Editing a minibinder against an Anaerolineaceae heavy metal transporter

A methionine stands at the start of a helix in the target, a heavy metal transporter from Anaerolineaceae, within a Cys-x-x-Cys motif typical of metal-binding domains. The sequence used here may be just one domain of the protein.

Target: METKTYSIPNIHCMHCIKRIQEAVLAIEGVDFAEADLVSLSLTVDFEAPASDQIIRQTLEGIGYPATV

Starting binder, 94 residues: SLSEEEKEKIVKAMKKIVKAIKEKQSGEVIRALVEELLSMFDDPDVREVVKEFIEDIQRQMELLDDDDELDDEDELAEFFAQRLIHRIRRRLRA

A model of the two together, with the target as the first chain:
């Protein structure tokens, strides 16, 4: 189980957060996903088959690309 | 794990807490509502997660301007309730 925190500058409201969390939690291998409006970040706990690349691709696909 | 009944109780408790914070009710009122929520949990690890979570949302809501909370009060409370549920699940699975 790996934990990573992603910077997502496009977060701007609670609806953004709900959309991000739902999409990332739907990825097989993701156990925890919490996006924060104050820090504009997403913390994810994941293991295979989920990966950093898949998470980043998912975020980009829904319009919330991670910068770091 | 949390039952659907327990999740509903968490949502109801969170609605009271969020309302009290938004109305700037006294610390005694807010503490009483938090104790009501804590009374649902016997596991000391879960109780600590709940305490830390409440401190987090109190700090966040104090820092946010009223303009930043244009979303429905009940929607905000349900959001925080689901976040608390997820943090409890994370703690119990670790």
């Amino acid at each position: 189980m790996e934990t990573k925190t992603y910077s997502i500058p496009n977060i701007h409201c609670m609806h953004c957060i709900k959309r991000i969390q739902e999409a990332v939690l739907a990825i097989e291998g993701v156990d925890f996903a919490e996006a924060d409006l104050v820090s504009l970040s997403l913390t994810v706990d994941f293991e295979a088959p989920a990966s950093d690349q898949i998470i980043r691709q998912t975020l980009e696909g829904i319009g919330y690309p991670a910068t770091v | 794990s949390l039952s659907e009944e327990e999740k509903e109780k968490i949502v109801k408790a969170m609605k009271k807490i969020v309302k009290a914070i938004k109305e700037k009710q006294s610390g005694e009122v807010i503490r009483a509502l938090v104790e009501e929520l804590l009374s649902m949990f016997d596991d000391p690890d879960v109780r600590e997660v709940v305490k830390e979570f409440i401190e987090d949302i109190q700090r966040q809501m104090e820092l946010l301007d009223d303009d930043d909370e244009l979303d429905d009060e009940d929607e905000l409370a349900e959001f925080f309730a689901q976040r608390l549920i997820h943090r409890i699940r994370r703690r119990l699975r670790a």

All structures and binding outcomes below are computed, and none has been measured. Each variant edits the binder and is compared with the baseline, the best design so far. Initially, binder helix 4 lays Phe79 against target Met14, Ile17 and Lys18, while its Arg87, Arg90 and Arg93 pair with target Glu34, Asp45 and Asp31 on the strands.

1. If the binder takes on R83A and H86L, both in helix 4, its predicted engagement is enhanced. Ala83 gives up arginine's hydrogen bonds to target Gln21 and the Ala35 backbone. Leu86 settles against target Leu25 and Phe32, which histidine only grazed, and binder Gln60 gains a hydrogen bond to the target's Leu37 backbone. Better hydrophobic cover plausibly outweighs the losses, though neither edit is tested alone. Both carry forward.

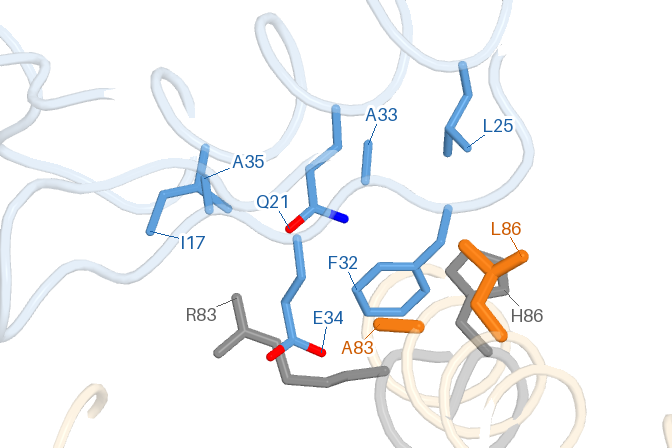
R83A and H86L near target Gln21, Leu25 and Phe32, with old side chains gray, new ones orange and target residues blue. Here and below, any dashes link polar atoms that lie close in one sampled model; some don't hold up in repeat predictions, and the text doesn't count them.

2. The binder bearing Q60N, F80H and R87I is predicted to stick far worse than the baseline. In helix 3, the shorter Asn60 loses the hydrogen bond to target Leu37. His80 scarcely reaches target Met14, and Ile87 trades the Glu34 salt bridge for contact with Phe32. Binder Asp56 also nears target Asp36, a potentially repulsive pairing. The baseline stands.

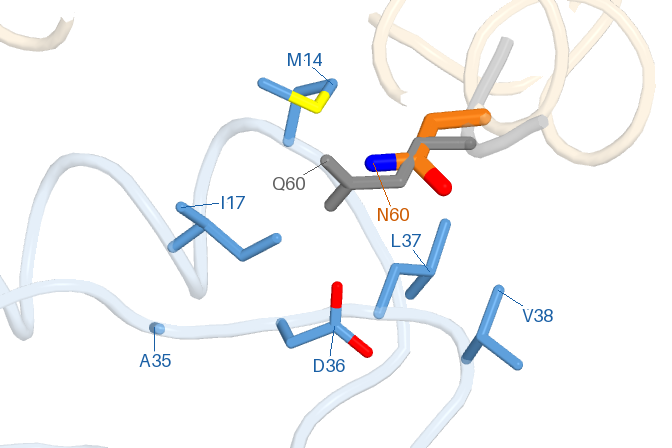
Q60N beside target Asp36, Leu37 and Val38.

3. Computed consequence of L70Q and F79Y: weakened binding. Gln70, in the binder's loop, drops a faint contact with target His15. Tyr79 keeps target Met14, Ile17 and Gln21 but loses Lys18. Its added hydroxyl may fit poorly against this helix. Neither edit is kept.

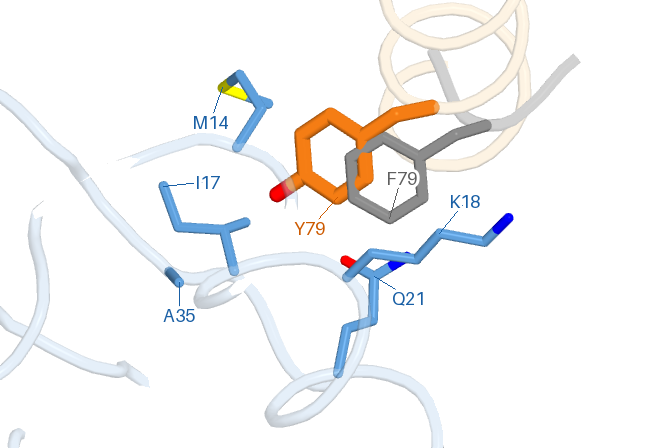
F79Y among target Met14, Ile17, Lys18 and Gln21.

4. From what the model says, Q60R, F79W and R93H likely diminish binding greatly. Arg60 loses the bond to target Leu37, the bulkier Trp79 loses Gln21, and His93 forfeits salt bridges to Asp31 and Asp45. Binder Leu63 and Leu76 also lose hydrophobic contacts, so the damage looks widespread. All three edits are dropped.

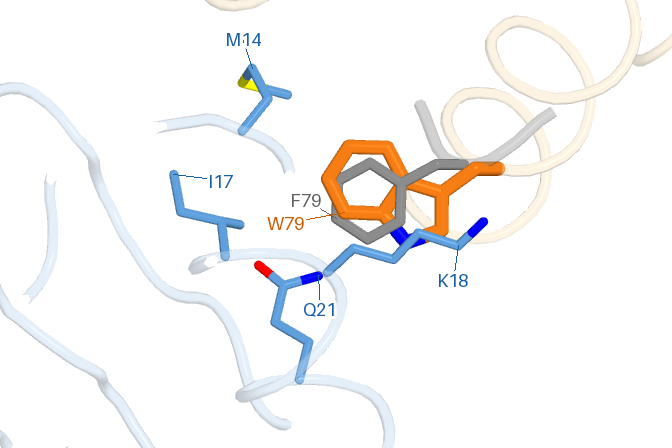
F79W against target Met14, Ile17, Lys18 and Gln21.

5. It would seem that L63M and L70M leave predicted affinity about where it was. Met63, in helix 3, covers target Leu37 and Val38 as leucine did, a like-for-like hydrophobic exchange. Met70 lets go of target His15, hinting that the same loss mattered little in variant 3. The baseline is unchanged.

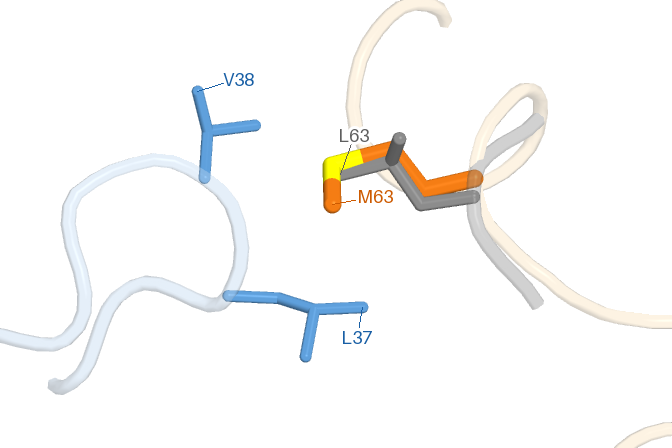
L63M beside target Leu37 and Val38.

6. With Q60V, L63M and L70I, engagement will likely be preserved. Val60 cannot form glutamine's hydrogen bond to target Leu37, but Met63 holds its contacts and Ile70 rests against target Met14 and His15. The gain may offset the loss, or that bond may be dispensable. None is adopted.

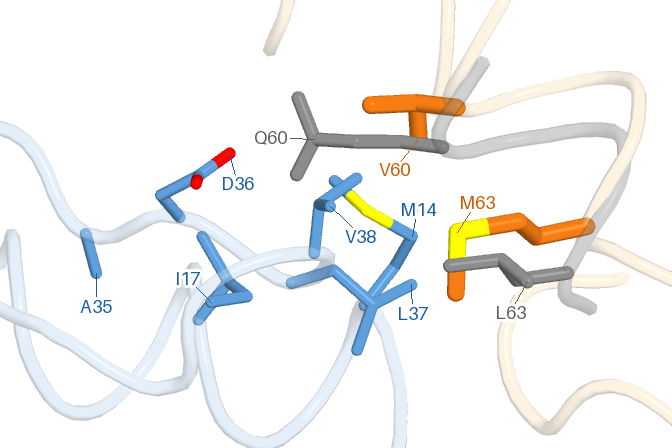
Q60V and L63M near target Met14, Leu37 and Val38.

7. The binder bearing E75D and F80Q in helix 4 is expected to stick about as well as the baseline. The shorter Asp75 loses the salt bridge to target Lys18, and Gln80 only brushes Met14. Neither original contact appears essential. The baseline stays.

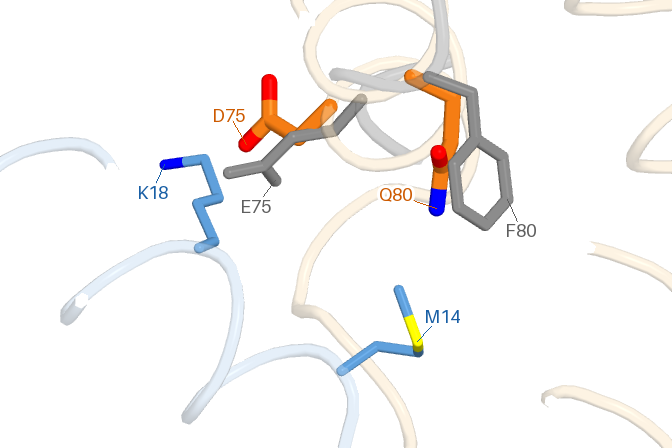
E75D and F80Q near target Met14 and Lys18.

8. Modelled consequence of E69P and F79L: strengthened binding. Loop position 69 makes no lasting target contact before or after. Leu79 keeps target Lys18 but releases Met14, Ile17 and Gln21, while binder Gln60 adds contact with target Asp36. The contacts do not explain the gain. Proline may stiffen the loop, or the smaller leucine may ease the fit. Both edits enter the baseline.

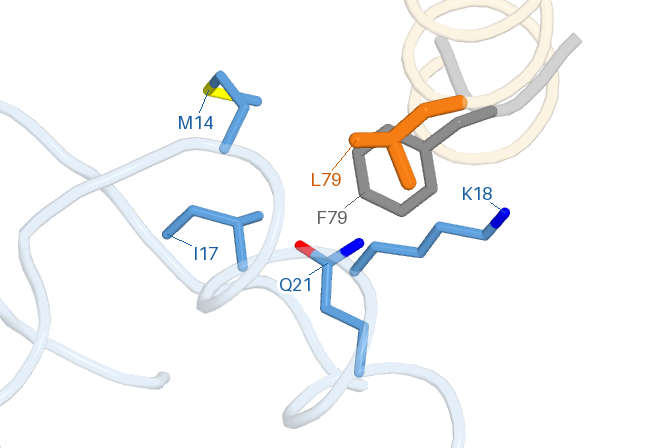
F79L facing target Met14, Ile17, Lys18 and Gln21.

9. According to the model, L70D, L76P and L86R likely diminish binding. Binder Leu70 and Leu76 both lie against target Met14 in this baseline, and their replacements do not, although Leu79 picks it up. Proline may also distort helix 4. Arg86 still reaches target Leu25 and Phe32, but brings charge to a nonpolar patch. The variant is set aside.

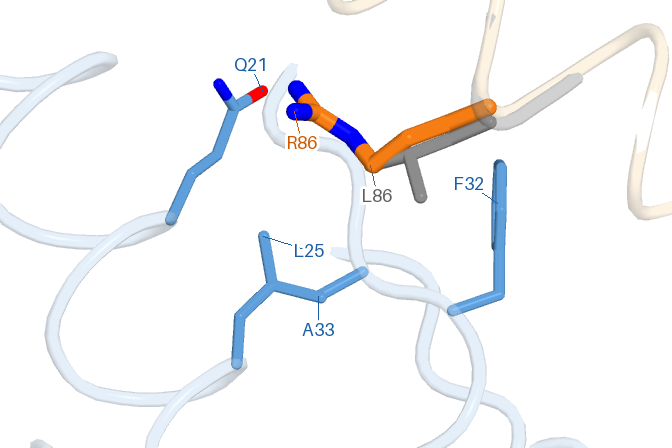
L86R over target Leu25 and Phe32.

10. It would seem that L86I and R90I leave predicted affinity much lower. The model finds no reliable placement for this binder, so its new contacts are unknown. Leu86 had covered target Leu25 and Phe32, while Arg90 lay against Phe32 and paired with Asp45. Isoleucine cannot supply that charge, and its early branching may suit the helix less well. Neither edit is retained.

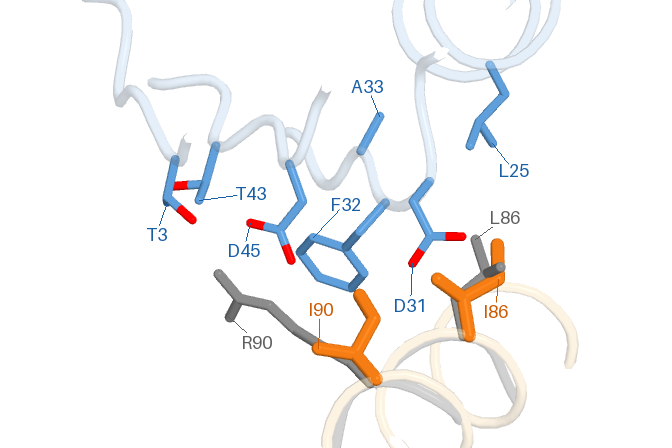
L86I and R90I, laid onto the earlier design's pose, near target Leu25, Phe32 and Asp45.

11. If the binder takes on F80G and L86P, its engagement will likely be severely impaired. Again the docking is uncertain. The edits remove side chains that met target Met14, Leu25 and Phe32. Since glutamine was tolerated at 80, and glycine and proline both destabilize helices, damage to helix 4 is a reasonable suspicion. The baseline holds.

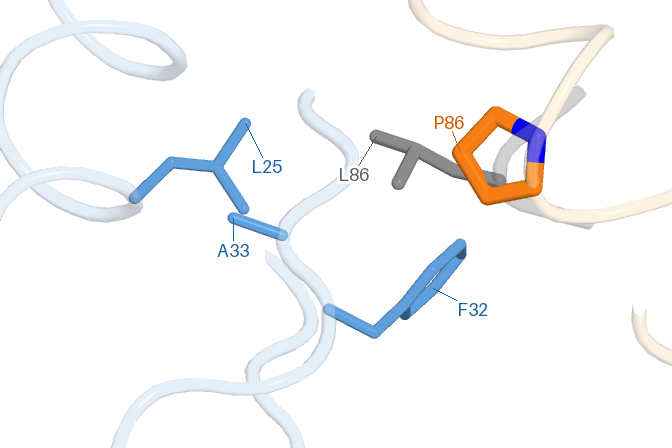
L86P near target Leu25, Phe32 and Ala33.

12. The binder bearing L63I, L79R and R87F is predicted to stick far worse, with no trustworthy bound arrangement. Ile63 is a conservative change beside target Leu37 and Val38. Arg79, however, would put positive charge next to target Lys18, and Phe87 cannot keep the Glu34 salt bridge. Either could contribute, and all three are discarded.

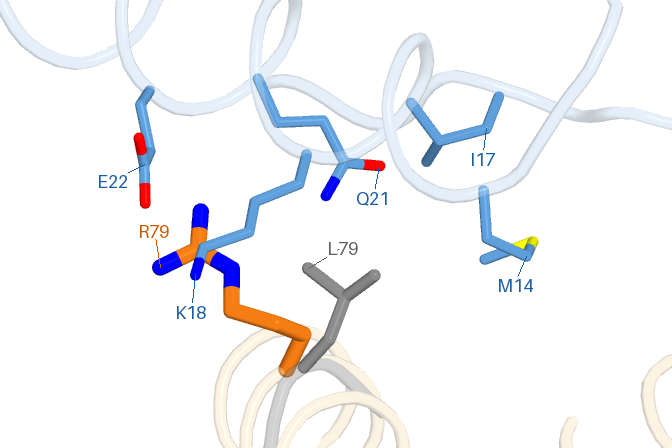
L79R, laid onto the earlier design's pose, near target Met14, Lys18 and Gln21.

13. Predicted consequence of L38A and L63V: preserved binding. Binder position 38, in helix 2, has no stable target contact with either residue. Val63 keeps target Leu37 and loses Val38, and binder Asp56 approaches the like-charged target Glu34, without evident net cost. The baseline remains.

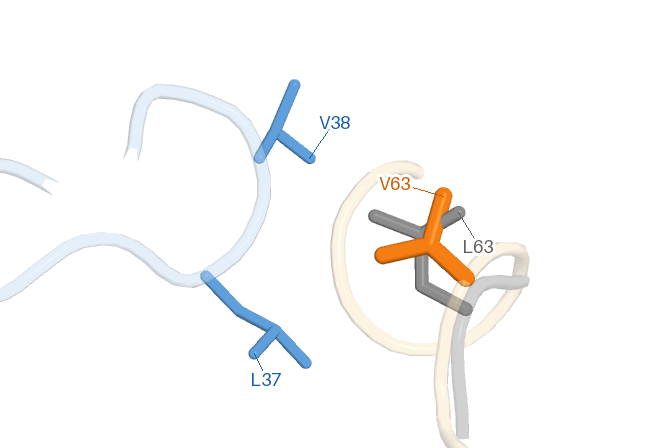
L63V beside target Leu37 and Val38.

14. From what the model says, Q60L and L70F likely have little effect on binding. Leu60 exchanges the hydrogen bond to target Leu37 for nonpolar contact with Met14 and Leu37. Phe70 extends from target Met14 to His15 and Lys18, but binder Leu63 and Phe80 lose their contacts. The interface seems redistributed, and neither edit is kept.

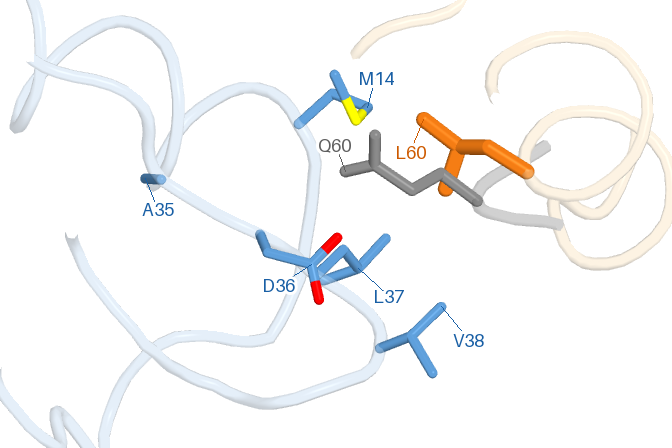
Q60L near target Met14, Asp36 and Leu37.

15. It would seem that E6L and R47Q leave computed affinity about where it was. These positions, in binder helices 1 and 3, make no persistent target contact before or after, which fits the result. The baseline is retained.

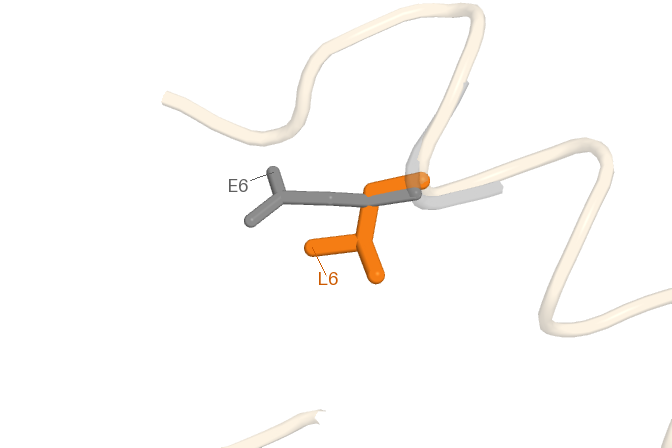
E6L, with no target residue close enough to draw.

16. If the binder takes on L63V, D65P and A83N, its engagement will likely be enhanced. Val63 again keeps only target Leu37. In the loop, Pro65 meets target Cys13, where aspartate made no steady contact. Asn83 restores a hydrogen bond to target Gln21 and leans against Glu34, while binder Arg87 loses its close packing there but keeps the salt bridge. Variant 13 suggests Val63 is neutral, pointing to one or both of the other edits. All three carry forward.

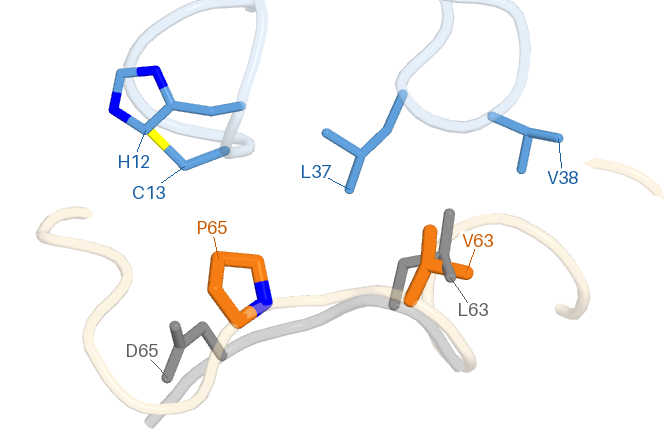
L63V and D65P near target His12, Cys13, Leu37 and Val38.

Variant 16 is the best design overall, with a confidently modelled interface and far better predicted binding than the start. It differs by L63V, D65P, E69P, F79L, R83N and H86L.

Final binder: SLSEEEKEKIVKAMKKIVKAIKEKQSGEVIRALVEELLSMFDDPDVREVVKEFIEDIQRQMEVLPDDDPLDDEDELAELFAQNLILRIRRRLRA

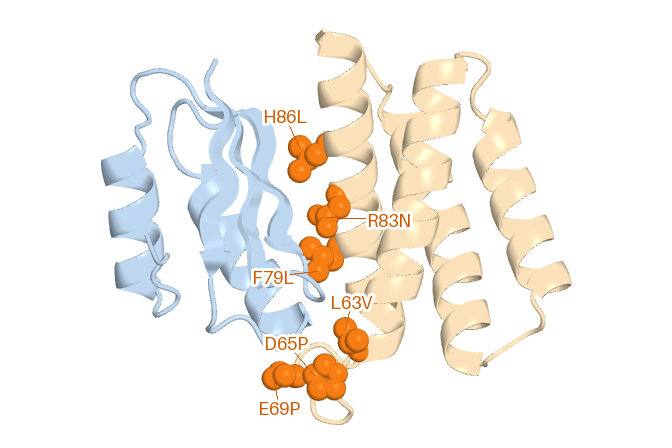
The final complex, with the target pale blue, the binder pale orange and side chains changed from the start as orange spheres.

The predictions favor nonpolar cover in three places. Binder Leu64, Leu70, Leu76, Leu79 and Phe80 surround target Met14, and Leu86 spans target Leu25 and Phe32. Binder position 63 meets target Leu37, with leucine, methionine or valine all serving. Around the metal-binding motif, the final loop sets Pro65 against target Cys13 and Pro69 against His15, while binder Asp68 hydrogen-bonds to the Met14 and His15 backbone.

The favored polar contacts are binder Asn83 with target Gln21, and binder Arg87, Arg89, Arg90 and Arg93 with the acidic Glu34, Asp31 and Asp45. Binder Gln60 bonds to the target's Leu37 backbone, though variants with valine or leucine there hold level.

The predictions argue against removing arginine at 87, 90 or 93, placing tyrosine, tryptophan or arginine at 79, replacing Leu86, or putting proline or glycine into helix 4. Each of these came with other edits, so the individual costs remain inferences.